Our target is a winged helix-turn-helix transcriptional regulator from Solirubrobacterales, or possibly one domain of it. The site is a patch of helices and neighbouring loops, part hydrophobic and part polar, and our binder is a 119-residue nanobody.

Here is the target: MPPFGFLTNHGLALLCIAADPEIRIRDIAAHVQITERAAQRIVADLVRAGYLDRQRVGRRNRYTIQVSLPISLPAQRDIDLNSLLNVLLPTASSAQRKHAMPTTTKAA

And here is the starting nanobody: QVKLEESGGGLVQAGRSLRLSCAASEHNPNTLRMGWFRQAPGKERESVAVIYKSSGSTSYADSVKGRFTISRDNAKKTLYLQMNSLKPEDTAVYYCAAVMMKGQLSVSWGQGTQVTVSS

Predicted starting complex, target first:
Amino acid sequence: MPPFGFLTNHGLALLCIAADPEIRIRDIAAHVQITERAAQRIVADLVRAGYLDRQRVGRRNRYTIQVSLPISLPAQRDIDLNSLLNVLLPTASSAQRKHAMPTTTKAA
Amino acid sequence: QVKLEESGGGLVQAGRSLRLSCAASEHNPNTLRMGWFRQAPGKERESVAVIYKSSGSTSYADSVKGRFTISRDNAKKTLYLQMNSLKPEDTAVYYCAAVMMKGQLSVSWGQGTQVTVSS
Repeated sequence: MPPFGFLTNHGLALLCIAADPEIRIRDIAAHVQITERAAQRIVADLVRAGYLDRQRVGRRNRYTIQVSLPISLPAQRDIDLNSLLNVLLPTASSAQRKHAMPTTTKAA
Repeated sequence: QVKLEESGGGLVQAGRSLRLSCAASEHNPNTLRMGWFRQAPGKERESVAVIYKSSGSTSYADSVKGRFTISRDNAKKTLYLQMNSLKPEDTAVYYCAAVMMKGQLSVSWGQGTQVTVSS
């Protein structure tokens, strides 16, 4: 096992949310292996940066991921978030997405 | 880690039903979601149905909505796909998959079970 990961905790949290848009903060924390306080901060960062919209639905948050937003890269290439998610999560359909959260087009 | 084994496939006449099962080798607390996929000859693998661990919510491909139902029995560590009103177009190899994360993302796939729907 390498002593490092290729994704930041922000990236891992985003993958958790892409995999389950109604995931709870405590579950994000457990999956990413961080504290609940850190997970709350990370989700807030992603909302503030525009990558996530958060809605309260009953007792749960539901997230919508803004998959068309660019991910800035040092090499002057902008790859959108949709492209990143398609690479990292098994694609459920080649037809892909329509603003659909990865939960409708991608499953393990 | 987790091993997935599908069963319940076979040859069935159009309009009939089948139930697929996917047995997991162990409980895995790191599971984010499970789902069923299918691949017909000459076509790409496509998602059929997904069930999310945290909420229990489900999602379906348009082509199967109203006909297929995904469910999970946690006590038996088994995922099900109830397939009603089968059509020849549903003919495919059906795969079970689980997405897990604990510091790293991982995906487990079953080996698949053939479903053939004859007219």

Every structure and every change in binding you will meet is predicted, not measured. Numbering runs sequentially along each chain, with no antibody scheme. Each step mutates the incumbent, the best design so far, and is compared with it.

## Step 1: CDR1 and CDR2

We begin with Asn30Glu/Arg33Gln/Val50Ser, which is predicted to reduce affinity sharply. In the incumbent, Asn30 grazes the target's His31, Arg33 rests against the target's Ala19, and Val50 has no lasting contact. The variant finds no reliable pose, so we cannot single out a mutation.

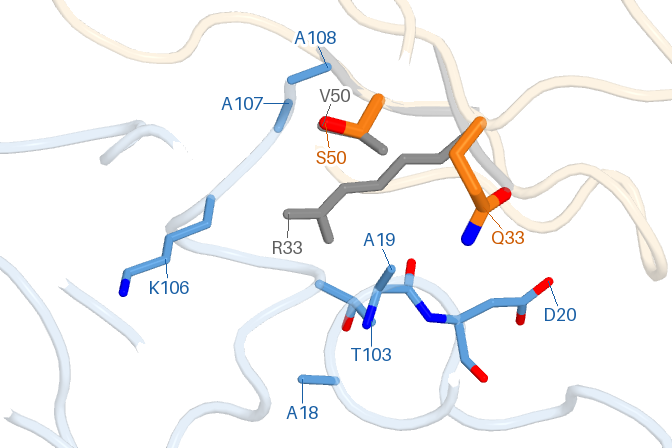
Arg33Gln and Val50Ser are laid onto the earlier pose near the target's Ala18, Ala19 and Asp20, with old side chains gray, new ones orange and target residues blue. Only one of the repeated predictions is pictured each time, with dashes for its possible hydrogen bonds; the text goes by what most predictions agree on, which may be fewer bonds.

## Step 2: CDR2 and CDR3

For Tyr52Asn/Ser54Thr/Gly103Ala, the computed verdict is that binding worsens. Tyr52 covers the target's Ala19, Asp20 and Pro21, Ser54 hydrogen-bonds to its Asp20 and Arg60, and the Gly103 backbone bonds to its His31 and Gln33. Losing the ring or crowding the glycine could hurt, but the variant's placement is too uncertain to tell.

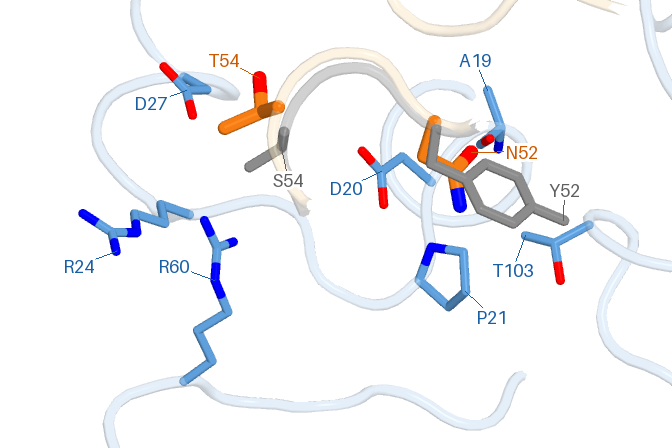
Tyr52Asn and Ser54Thr are overlaid on the earlier pose beside the target's Ala19, Asp20, Pro21 and Arg60.

## Step 3: Position 33

Arg33Ile is expected to make a far poorer binder than the incumbent. Arginine leans on the target's Ala19, which you might think would suit isoleucine, yet no dependable pose emerges. Perhaps arginine's reach or its polar tip matters more than this modest contact suggests.

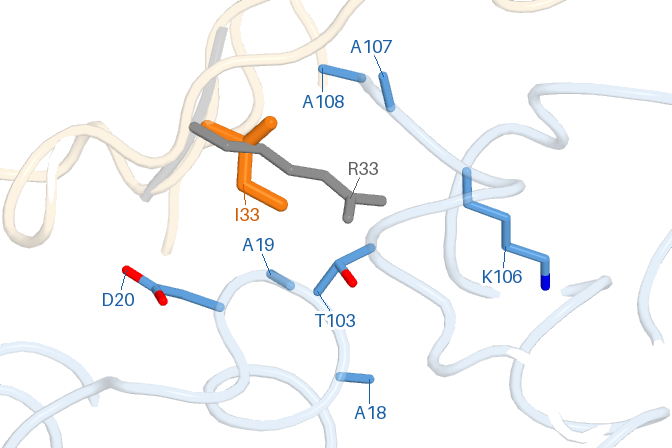
Arg33Ile is superimposed on the earlier pose near the target's Ala18, Ala19 and Asp20.

## Step 4: Positions 53, 101 and 102

With Lys53Ser/Met101Leu/Lys102Tyr, affinity is expected to stay put. Position 53 only brushes the target's Asp20 either way. Met101 reaches the target's Leu12, Leu15, Cys16 and His31, whereas leucine keeps just Cys16 and His31. Tyr102 lies against the target's Gln33, as lysine does, and adds a hydrogen bond.

Elsewhere, the binder's Ser54 gains a bond to the target's Asp27, while Gly103 loses its bond to the target's Gln33. Gains and losses may simply cancel.

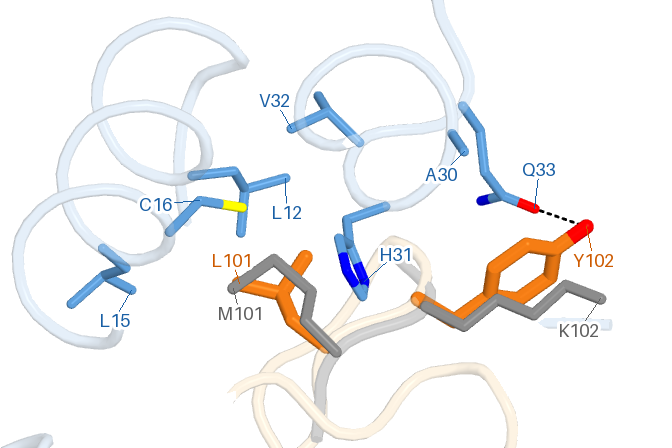
Met101Leu and Lys102Tyr appear with the target's Leu12, Leu15, Cys16, His31 and Gln33.

## Step 5: Position 101

The Met101Phe variant's modelled grip is looser than before. The ring keeps methionine's partners and adds the target's Val32, but the pose shifts. My inference is that a bulky, rigid ring fits this hydrophobic patch only by displacing the binder.

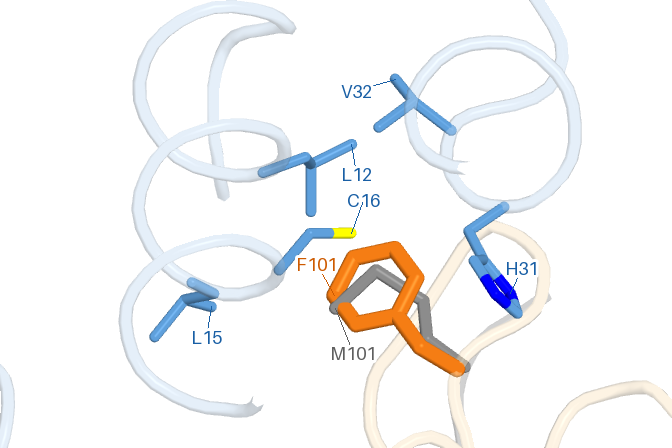
Met101Phe is shown among the target's Leu12, Leu15, Cys16, His31 and Val32.

## Step 6: Position 59

If you make Ser59His, predicted binding stays about level. Serine has no steady partner, while histidine touches and hydrogen-bonds to the target's Ser93. The binder's Ser54 and Ser55 also pick up the target's Asp27 and Arg60, respectively. These additions bring no evident benefit, and the contacts don't tell us why.

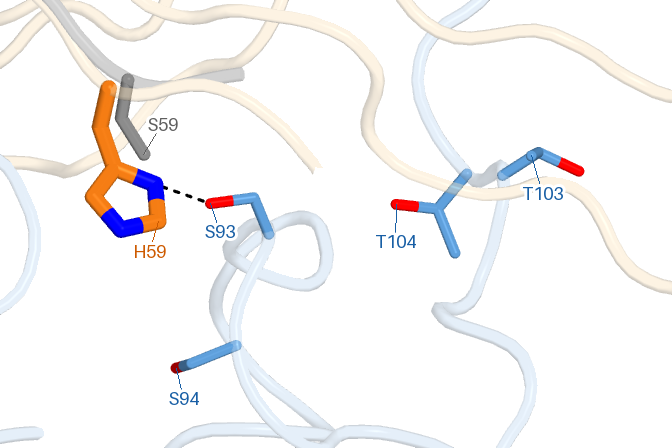
Ser59His is drawn beside the target's Ser93 and Ser94.

## Step 7: CDR1 and CDR3

We can annotate Arg33Tyr/Met101Leu/Leu105Phe as strongly affinity-reducing in the prediction. Alongside the contacts we know at 33 and 101, Leu105 nestles against the target's Leu88 and Leu89. The variant cannot be placed with confidence. Leu101 is tolerated in step 4, so suspicion falls on the aromatic pair, without isolating either.

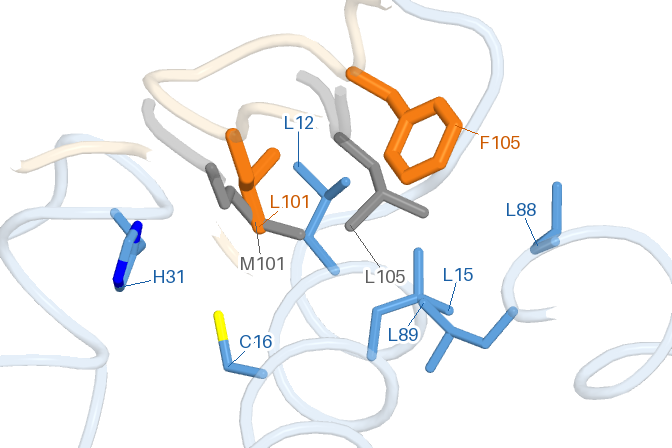
Met101Leu and Leu105Phe are shown with the target's Leu12, Leu15, Cys16, His31, Leu88 and Leu89.

## Step 8: Positions 33, 55 and 98

The verdict on Arg33Ala/Ser55Lys/Ala98Leu is weaker predicted binding. It replaces the arginine at the target's Ala19, the serine that hydrogen-bonds to the target's Glu22, and an alanine with no stable contact. Lysine near glutamate sounds attractive, but without a trustworthy pose we have no evidence that they pair.

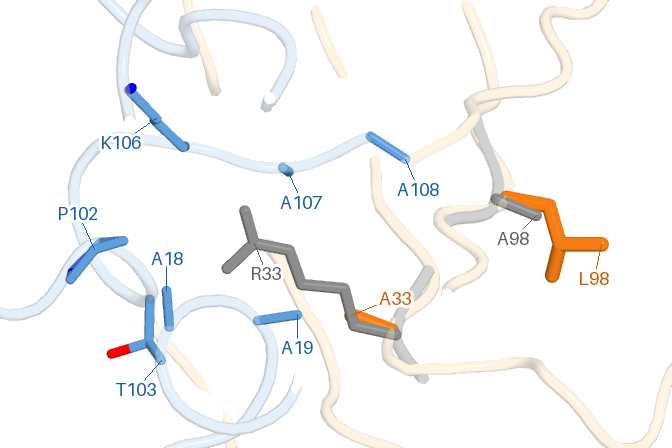
Arg33Ala and Ala98Leu are set onto the earlier pose, with target residues including Ala18 and Ala19.

## Step 9: Positions 54, 103 and 105

Ser54Gln/Gly103Asp/Leu105Phe is modelled as a much poorer binder than the incumbent, and its pose is unresolved. The original residues supply hydrogen bonds at 54, backbone pairing at 103 and leucine packing at 105. Both variants that replace Gly103 lose ground, which may reflect a need for glycine's flexibility, though neither tests it alone.

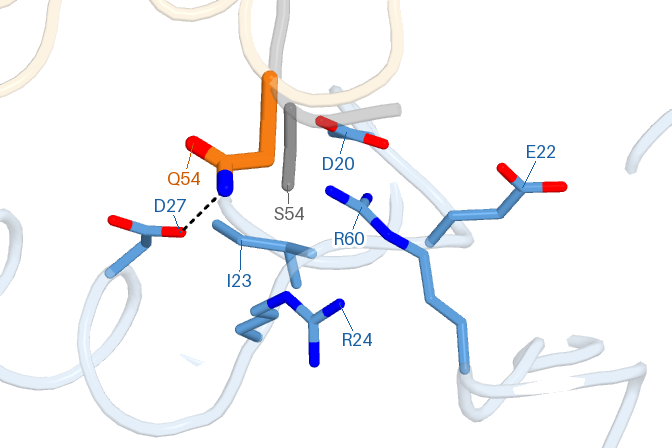
Ser54Gln is drawn near the target's Asp20, Glu22, Asp27 and Arg60.

## Step 10: Positions 31, 33 and 101

Given Thr31Leu/Arg33Tyr/Met101Leu, affinity is predicted to fall steeply. The binder's Thr31 scarcely meets the target's His31, and the other mutations repeat from step 7. Again no convincing pose appears, this time with Leu105 intact, which adds to our doubts about replacing Arg33.

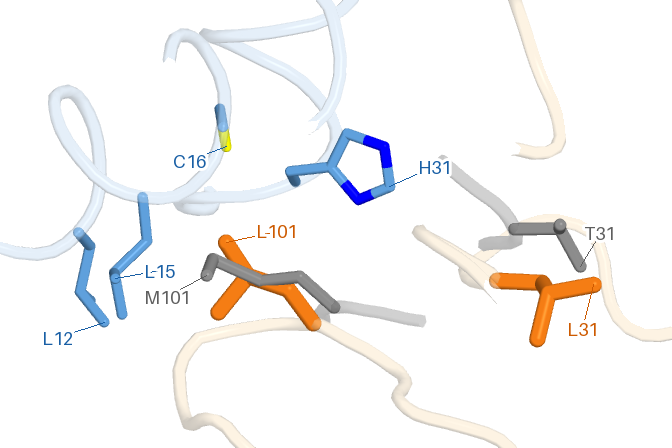
Met101Leu and Thr31Leu appear with the target's Leu12, Leu15, Cys16 and His31.

## Step 11: Position 101

The Met101Ile variant is predicted to grip more tightly, and it becomes the incumbent. Isoleucine keeps the packing on the target's Leu15, Cys16 and His31 and the backbone bond to His31, while letting go of Leu12. Its compact, branched shape may steady the loop without phenylalanine's bulk.

The surroundings adjust too. The binder's Tyr52 meets the target's Gln96, and the Ser54 side chain trades the target's Arg60 for Asp20. Meanwhile Ser55 loses its packing on the target's Glu22, and Arg33 nears the target's like-charged Arg97, so the contacts alone don't settle the cause.

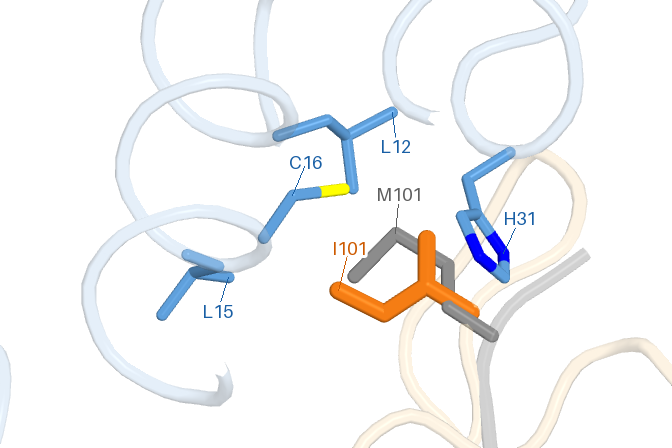
Met101Ile is shown with the target's Leu12, Leu15, Cys16 and His31.

## Step 12: Position 30

Make Asn30Asp, and computed binding holds steady. Both side chains hardly reach the target's His31, so the new charge presumably has little to act on. The binder's Tyr52 loses its packing and hydrogen bond with the target's Gln96 at no apparent cost. We keep Asn30.

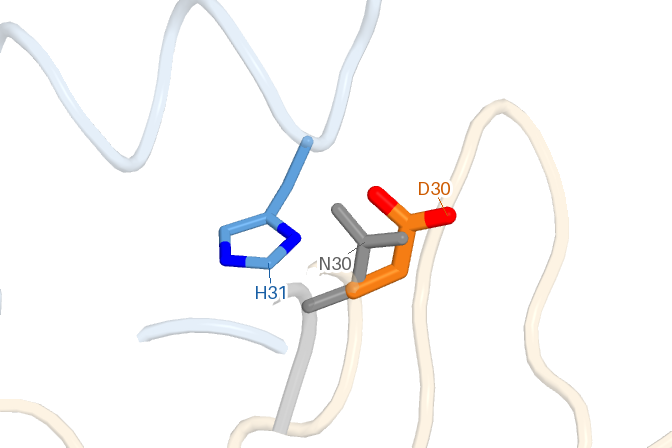
Asn30Asp is drawn beside the target's His31.

## Step 13: CDR2

Tyr52Arg/Ser54His/Ser57Arg is predicted to enhance affinity, and we carry all three mutations forward. Arg52 gives up tyrosine's contacts with the target's Pro21 and Gln96, stays against Asp20, and hydrogen-bonds to the Ala19 backbone. His54 preserves serine's backbone bonds to the target's Asp20 and Arg60, packs against Ile23, Asp27 and His31, and hydrogen-bonds to the latter two. Arg57 forms a salt bridge with the target's Glu22, where serine had no regular partner.

The binder's Ser55 also gains bonds to the target's Asp20, and the Asn30 backbone bonds to the target's His31. Positive charges and hydrogen-bond donors plausibly complement this acidic stretch, but the credit belongs to the trio together.

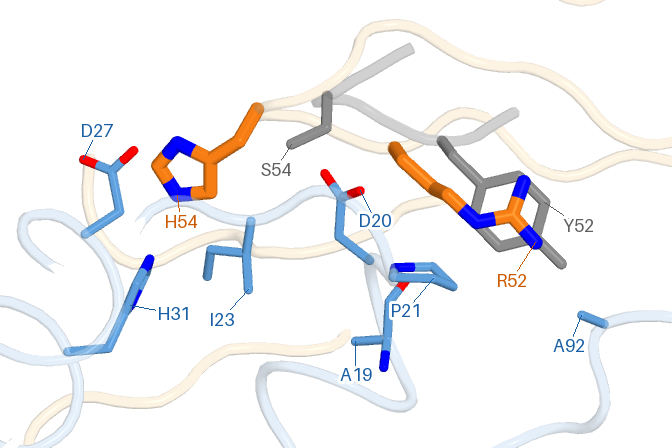
Ser54His and Tyr52Arg appear among the target's Ala19, Asp20, Pro21, Ile23, Asp27 and His31.

## Step 14: Position 33

For Arg33Ala, the modelled verdict is worsened binding. In this incumbent, arginine both packs against the target's Ala19 and hydrogen-bonds to its Pro90 backbone. Alanine barely reaches Ala19 and cannot make that bond. The binder's Val99 and Gln104 also lose their packing on the target's Leu89 and Gly5, respectively, suggesting that arginine helps seat CDR3.

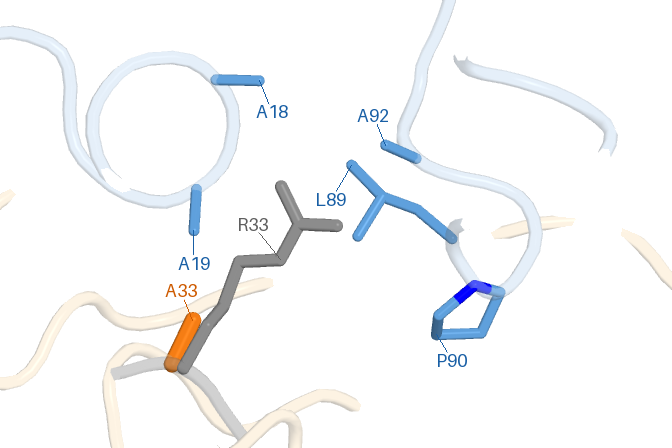
Arg33Ala is shown with the target's Ala18, Ala19, Leu89 and Pro90.

## Step 15: CDR1

Asn30Val/Thr31Tyr/Arg33Phe is predicted to be a poorer binder than the incumbent. Val30 loses the backbone bond to the target's His31, and Tyr31 stays as marginal as threonine. Phe33 lies against the target's Ala19, Pro90 and Ser93 but offers no hydrogen bond. The binder's Val99 parts from the target's Leu89, and Gln104 loses its bond to the target's Phe4 backbone. The added ring contacts apparently cannot offset these losses.

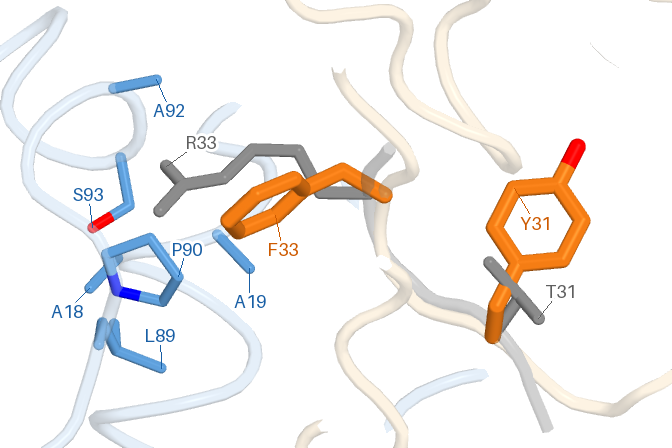
Arg33Phe and Thr31Tyr are drawn with the target's Ala19, Leu89, Pro90 and Ser93.

## Step 16: Position 31

With Thr31Ser, affinity is expected to drop a long way. Threonine only skims the target's His31, yet removing its methyl group leaves no credible pose. The contacts don't explain this, although threonine might help shape CDR1.

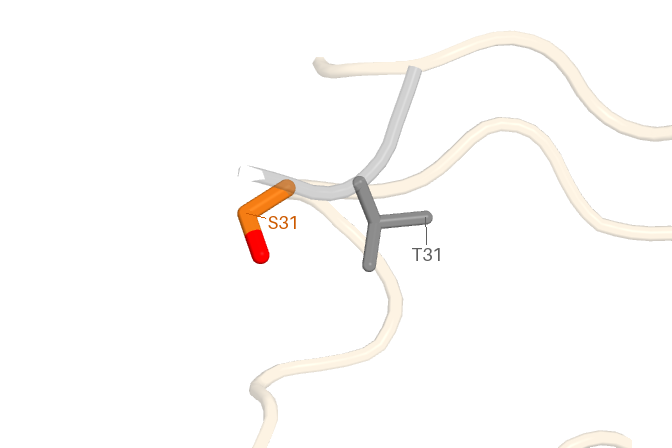
Thr31Ser is laid onto the earlier pose, with no target residue close enough to draw.

## What the predictions favor

The best design is the incumbent from step 13, carrying Tyr52Arg/Ser54His/Ser57Arg/Met101Ile. It is predicted to bind far better than the start, with moderate confidence in its interface.

Here is its sequence: QVKLEESGGGLVQAGRSLRLSCAASEHNPNTLRMGWFRQAPGKERESVAVIRKHSGRTSYADSVKGRFTISRDNAKKTLYLQMNSLKPEDTAVYYCAAVMIKGQLSVSWGQGTQVTVSS

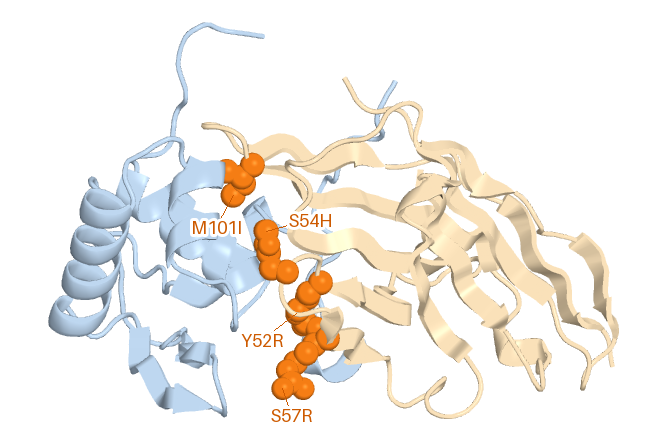
The final complex shows the target in pale blue, the binder in pale orange and the side chains that differ from the start as orange spheres.

So what does this target want? At its Leu12, Leu15, Cys16 and His31, the predictions favor a compact aliphatic side chain, the binder's Ile101, which touches all of them in the final model. The binder's Leu32 packs close by, and Gly103 pairs with the target's His31 backbone. Further hydrophobic contact comes from the binder's Phe37, Val99, Leu105, Val107 and Trp109 around the target's Leu88 to Pro90, though none is tested alone.

Along the target's acidic Asp20, Glu22 and Asp27, the predictions favor a basic, hydrogen-bonding CDR2, with Arg52, His54 and Arg57 taken together beside Ser55. In CDR1, they favor keeping Thr31 and the long, polar-tipped Arg33, since every variant replacing either fares worse.

They argue against phenylalanine at 101 and, less firmly, against replacing Gly103 or Leu105. And they give us no reason to add contacts for their own sake, as histidine at 59 shows.